The starting design is an antibody Fv, modelled against large ribosomal subunit protein bL25 (rplY) from Marinomonas sp.

Starting design: VH: QVQLVQSGAEVKKPGASVKLSCKASGYTFTKYYINWVRQAPGKGLEWIARINPNSGKTYYNEKFKGRATLTADKSTSTAYMQLSSLRSEDTAVYFCARDTWTYDSGYPEYFDYWGQGTTVTVSS VL: DIVMTQSPSSLSASVGDRVTITCKASQLISNYVAWYQQKPGKAPKALIYAASSLQSGVPDRFTGSGSGTDFTLTISSLQPEDFADYFCQQSFTTPYTFGGGTKVEIK

Target: MSLSINAVARTQEGKGASRRLRNEGLVPAVIYGGETAPVSISFKDNELLKAVGTPGFLTGLVEVTVEGKTEQVLVKALQRHPSTGAVMHMDLQRAQADKAITTRVPLSFINAAQSEGVSKQGGRLTVESKLAEVRCLPANLPEVLTVDVIKGQLDQIFHLSDVILPEGVELVSLLKGEDHDQPIARIGKSKR

Modelled complex:
Amino acid sequence: MSLSINAVARTQEGKGASRRLRNEGLVPAVIYGGETAPVSISFKDNELLKAVGTPGFLTGLVEVTVEGKTEQVLVKALQRHPSTGAVMHMDLQRAQADKAITTRVPLSFINAAQSEGVSKQGGRLTVESKLAEVRCLPANLPEVLTVDVIKGQLDQIFHLSDVILPEGVELVSLLKGEDHDQPIARIGKSKR
Amino acid sequence: QVQLVQSGAEVKKPGASVKLSCKASGYTFTKYYINWVRQAPGKGLEWIARINPNSGKTYYNEKFKGRATLTADKSTSTAYMQLSSLRSEDTAVYFCARDTWTYDSGYPEYFDYWGQGTTVTVSS
Amino acid sequence: DIVMTQSPSSLSASVGDRVTITCKASQLISNYVAWYQQKPGKAPKALIYAASSLQSGVPDRFTGSGSGTDFTLTISSLQPEDFADYFCQQSFTTPYTFGGGTKVEIK
């Protein structure tokens, strides 16, 4: 299931043009990658605000319609105003159905409260990584990756290799070898 | 000041072994991986292997698996590469290089500091 | 293994020239590309990492660009100390591989 949003092509670029667009209630963005040249676009601020709030928009495939033509893209970068949080700019990468993509996917840690480490041994799950970089075909892109910590003990460290992977999904760090199996969470004693 | 200082040149006959050293200073040795890369005369660069100096875990390019052995001595901040069953095509300059990847930071992974290189000549 | 096809293999240029070197990866590698400079008899020196990030202590006349498969190193105004060999390197997957190199010579 892909999300969709409408955009308008733009020809003016640069810092001054981007400021003027934002003053008119538009958010500048760029679609790049694939076989075609980058395209400068803008989104209506109100429509983009709704889209950004929708689960899966920032982490999944999005269909962007520009002048009646649709492209499947991933949000690769999002610039926010440091004090207001308003989206100021977006970078979008084209996704081709037959070409693998790489992107960051949220991690969900389940069953910590039921683990012996937490329930009986005085431990608390500390999450050290909230995202993992994956490689897959666009159709296989998961919305979230699950780490089941039900068997966790006090002082146990969970690693990328503990992530439950859907078929066709690889962790980019592990493509470099099993010595890149970074820790992602641990059950440790309270910080007090 | 990060520094990687390598051992001196070696001349070997085919079938022999060589053990090269790479002494690190100016940083926490166990925090960063050490990679070994070679360059044959007039040729490009070829990645051999890497070691985590903290754990001793290694990962080898399949081309060198079975012939290359990486070790590290935490007490002297020194990484070693032994290459066995030497052939004339192993004649090259061998570099050690610090990898920017750490368990704390991960990406980006590239070689930010290099040793001066050790020339290994294999001839009869 | 990921092949990094670097071009040109050599070029001649004058001080002040704009120099462009390209690397093409045999598969998508995101931005996992670094660029190195190597002078004769010396070890490589990192210039650019993550395709476009400038290594500390490297002059800003060096810029990197690209993503996916096509990457470029640009020297905006060549200086006498820039005559050297240049290599790209991918770190997306093992074995890590390097481009064949580009020799930049004085005209």

Binder residues are marked HC (heavy chain) or LC (light chain), unmarked residues belong to the target, and numbering runs sequentially along each chain. The structures and binding changes described here are computed predictions, not observations.

The Fv sits mainly on the target stretch from V172 to P183, where a helix gives way to a loop. HC Y33, HC R50, HC W101 and HC Y103 gather around the loop, while HC E109 reaches both K176 and H180. The light chain covers the helix and neighbouring strand residues T102, E133 and R135.

What happens when HC E109T shortens an acidic side chain in CDR-H3? The candidate ranks far worse than the start. Glutamate forms a salt bridge with K176 and a hydrogen bond to H180, whereas the threonine variant cannot be placed reliably. Threonine probably lacks both the reach and the charge this site calls for.

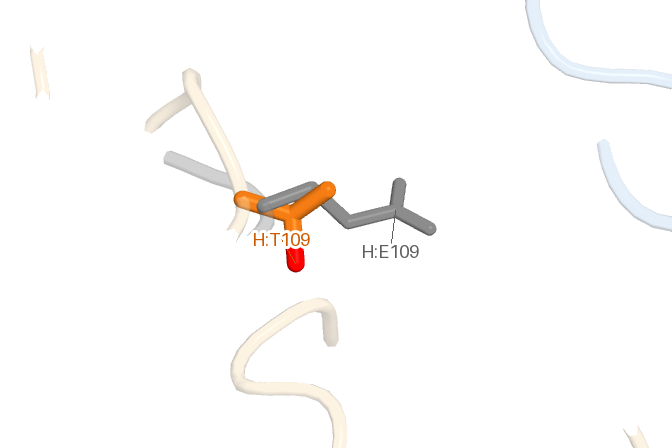
HC E109T, with the old side chain gray and the new one orange; target residues, blue in the close-ups, are too distant to appear here. In every panel, a dashed line is a polar contact in that particular model; only those that persist from model to model count as bonds in the text.

What does HC W101N, in the same loop, do to the starting design? It is predicted to weaken binding greatly. Tryptophan rests against H180 and Q182, and with asparagine no convincing arrangement emerges. A small polar amide presumably cannot replace the broad ring surface.

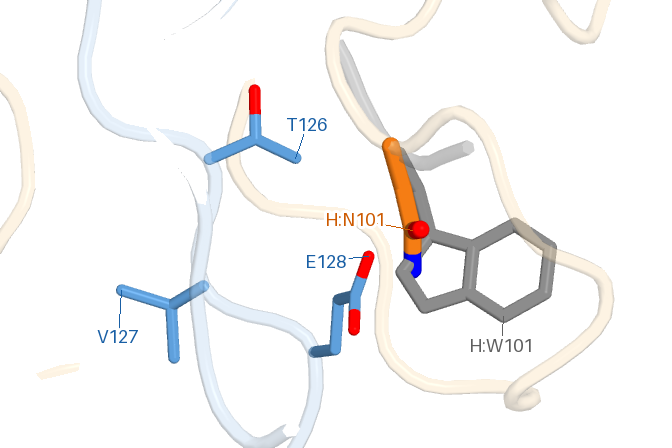
HC W101N, with the old binder overlaid on the new pose near target T126, V127 and E128.

How does LC F92Y, which adds a hydroxyl in CDR-L3, compare? The modelled interface improves. The ring still lies against T102, R135, V172 and L175, and now also hydrogen-bonds to T102. Gaining a polar contact with the packing intact seems to outweigh the loss of a bond between HC Y103 and the D179 backbone. This candidate becomes the current lead.

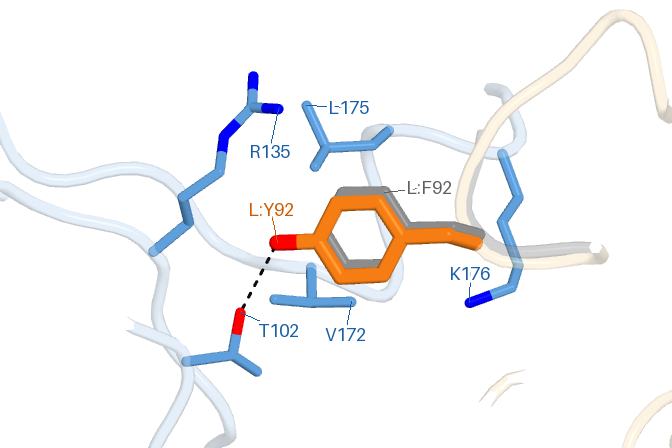
LC F92Y among target T102, R135, V172, L175 and K176.

What follows when HC Y33W enlarges a ring in CDR-H1? The modelled interface deteriorates sharply. Tyrosine touches D179 and hydrogen-bonds to its backbone, while tryptophan leaves the binder's placement uncertain. The missing hydroxyl, the extra bulk or both could be responsible.

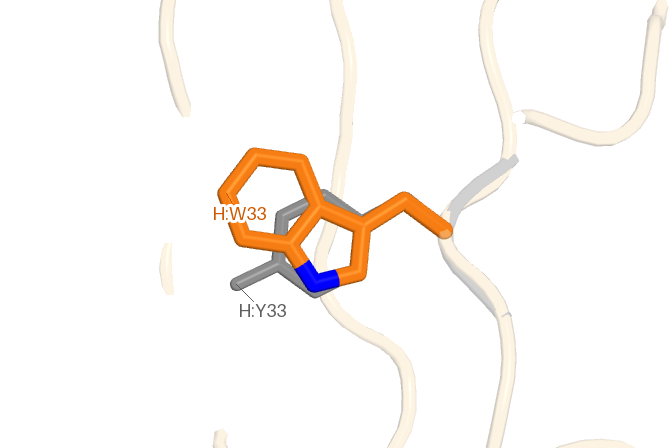
HC Y33W, with the old binder overlaid on the new pose and no target residue near enough to draw.

How does the current lead respond to HC Y103N in CDR-H3? The modelled interaction gets weaker. Tyrosine lies along D181, Q182 and P183, with its backbone bonded to Q182. Asparagine only grazes Q182 and P183, suggesting that this end of the target loop needs a large side chain to cover it.

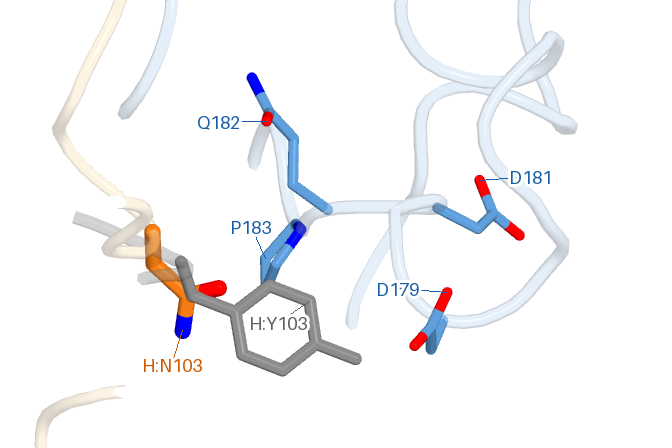
HC Y103N beside target D179, D181, Q182 and P183.

What if LC Y92W puts a double ring in CDR-L3? This candidate ranks far worse. Tyrosine's packing and its bond to T102 give way to a complex with no dependable geometry. Since phenylalanine and tyrosine both fit, the space between helix and strands may suit only a single ring.

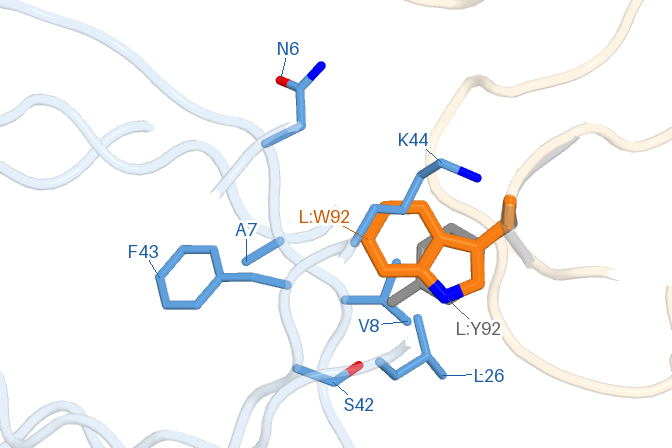
LC Y92W, with the old binder overlaid on the new pose near target N6, V8, L26 and F43.

Next door, what is the effect of LC T93Y? The substitution is predicted to weaken binding. Threonine hydrogen-bonds to the L175 backbone; tyrosine leans on L175 and R135 but makes no such bond, and HC R50 loses its bond to H180. The added surface apparently does not repay the lost polar contacts.

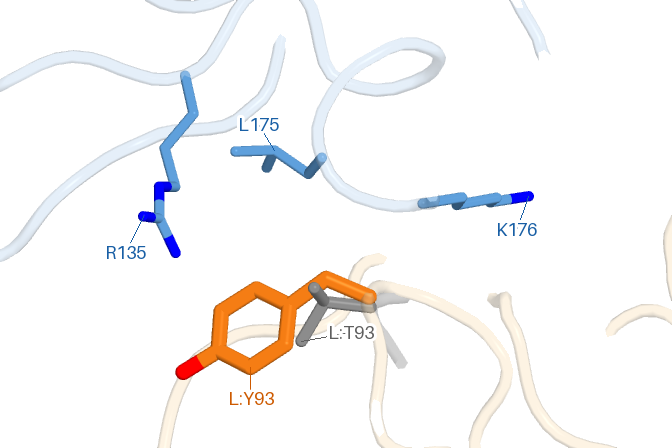
LC T93Y with target R135, L175 and K176.

And how does LC T93Q fare at that position? The modelled interaction gets stronger. Glutamine also gives up the backbone bond, but it stays against L175 and hydrogen-bonds to R135. Its flexible amide likely supplies the polar replacement that tyrosine does not, even though HC E109 loses its packing against H180. LC T93Q joins LC F92Y in the current lead.

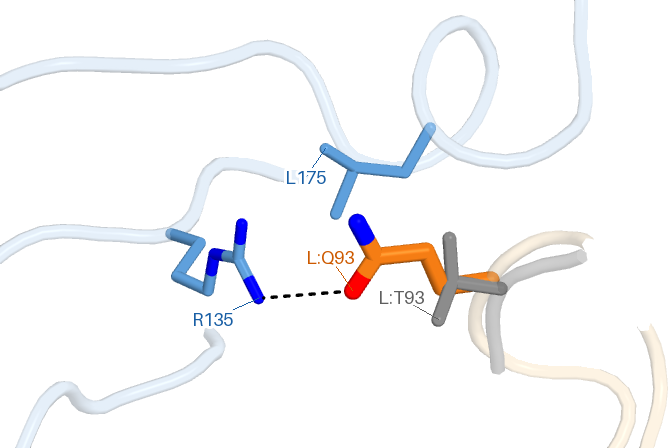
LC T93Q with target R135 and L175.

What changes when LC L28N makes a CDR-L1 position polar? The ranking is essentially unchanged. Leucine contacts K99, whereas asparagine merely brushes target Q93, A100, I101 and T102. Salt bridges appear elsewhere, from HC K57 to E178 and LC K24 to E35, without a net benefit, and the substitution is not kept.

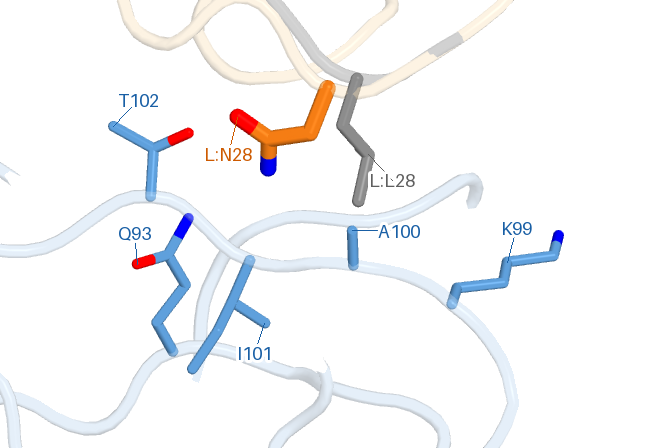
LC L28N near target Q93, K99, A100, I101 and T102.

What about LC L28M, which stays hydrophobic? Predicted binding again holds steady, so leucine remains. Methionine exchanges the K99 contact for one with target Q93, which looks like an even trade.

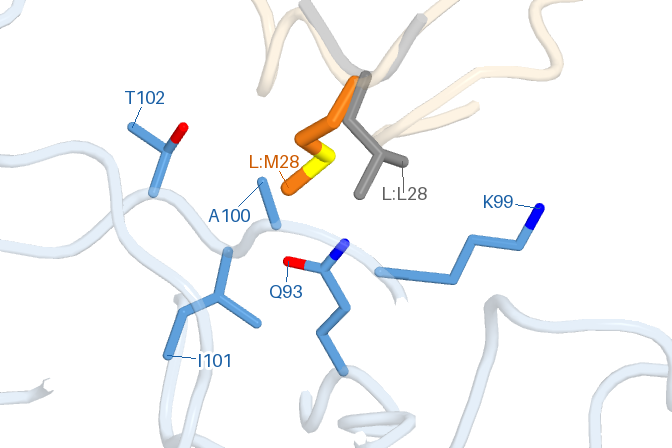
LC L28M near target Q93, K99, A100, I101 and T102.

How does a negative charge, LC L28D, behave there? It is predicted to strengthen binding. In place of leucine's K99 contact, aspartate hydrogen-bonds to target Q93, which neither asparagine nor methionine does. Meanwhile HC Y103 gains a bond to H159 and contact with D181, but loses its backbone bond to Q182. The benefit may come from the carboxylate, a strong hydrogen-bond acceptor, or from these wider shifts. The current lead takes on LC L28D.

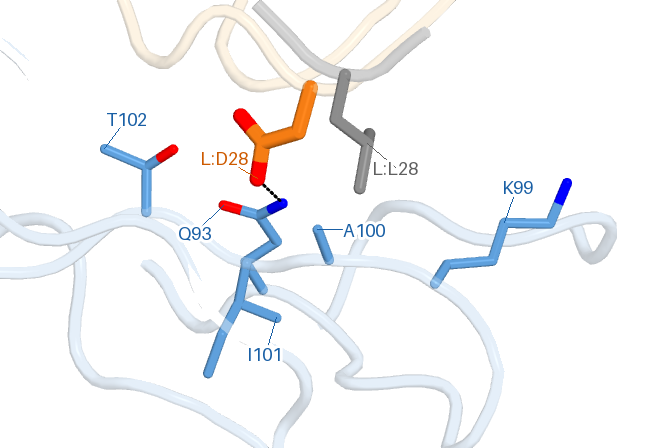
LC L28D near target Q93, K99, A100, I101 and T102.

What happens if HC E109Q removes a charge but preserves length? The candidate ranks worse than the current lead. Glutamine hydrogen-bonds to both K176 and H180, but the salt bridge is gone, as is the contact between LC Y32 and K176. Taken with the larger penalty for threonine, this suggests that reach and charge each contribute.

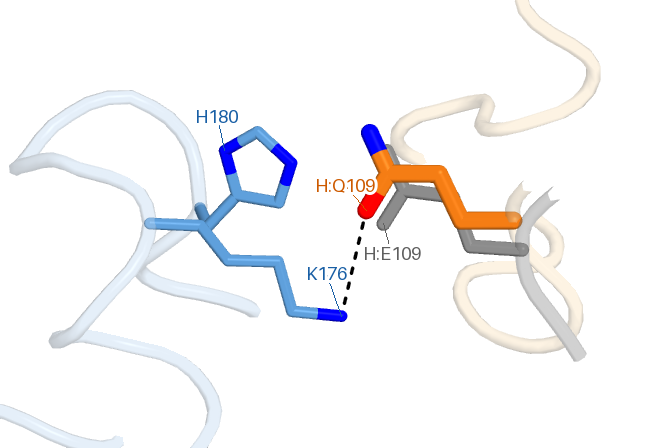
HC E109Q with target K176 and H180.

Where does HC W101L, an aliphatic side chain for an aromatic one, leave the design? The modelled interface deteriorates. Leucine retains tryptophan's contact with H180 but not Q182, and HC Y103 loses its bonds to H159 and the D181 backbone. Leucine appears to fill part of the ring's role, more than asparagine can.

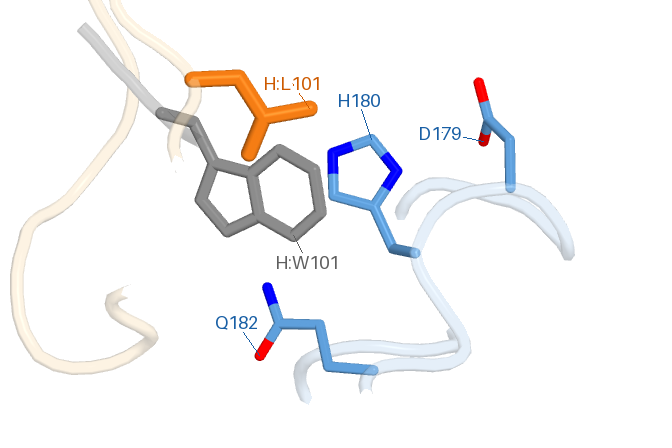
HC W101L with target D179, H180 and Q182.

What does HC Y59Q do in CDR-H2? It ranks about level with the current lead and is not carried forward. Tyrosine rests on G177, while glutamine only skims K176 and G177, so the ring probably adds little. The bond from LC D28 to target Q93 also disappears, a reason not to lean too heavily on that single contact.

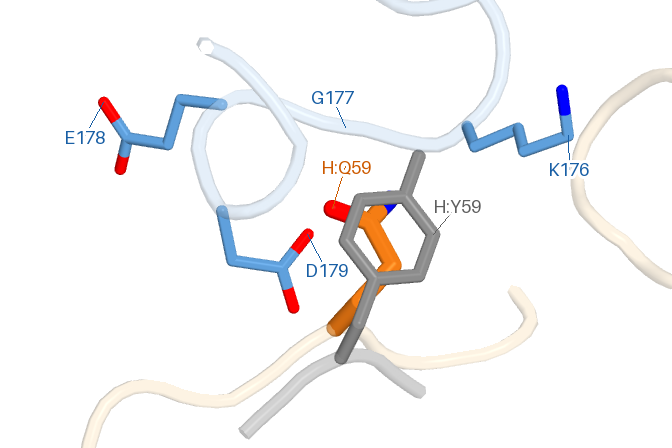
HC Y59Q with target K176, G177, E178 and D179.

The best design in the series combines LC L28D, LC F92Y and LC T93Q with an unchanged heavy chain. It ranks far better than the start, and its interface is predicted with moderate confidence.

Final design: VH: QVQLVQSGAEVKKPGASVKLSCKASGYTFTKYYINWVRQAPGKGLEWIARINPNSGKTYYNEKFKGRATLTADKSTSTAYMQLSSLRSEDTAVYFCARDTWTYDSGYPEYFDYWGQGTTVTVSS VL: DIVMTQSPSSLSASVGDRVTITCKASQDISNYVAWYQQKPGKAPKALIYAASSLQSGVPDRFTGSGSGTDFTLTISSLQPEDFADYFCQQSYQTPYTFGGGTKVEIK

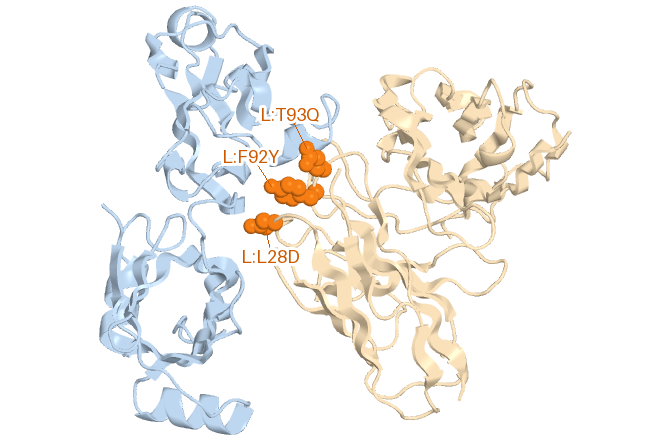
The whole final complex, with the target pale blue, the binder pale orange and the side chains that differ from the start as orange spheres.

Against this target, the predictions favor a heavy chain that holds the loop with aromatic rings and complementary charges: HC Y33 at D179, HC W101 across H180 and Q182, HC Y103 along D181 to P183, and salt bridges from HC E109 to K176 and from HC R50, never varied here, to D179. On the light chain they favor hydrogen bonds to the strands, through tyrosine at LC 92 for T102, glutamine at LC 93 for R135 and aspartate at LC 28 near target Q93. HC 59 and LC 28 are the more tolerant positions. The changes to avoid, by these predictions, are shrinking HC W101 or HC Y103, neutralizing or shortening HC E109, and placing tryptophan at HC 33 or LC 92 or tyrosine at LC 93.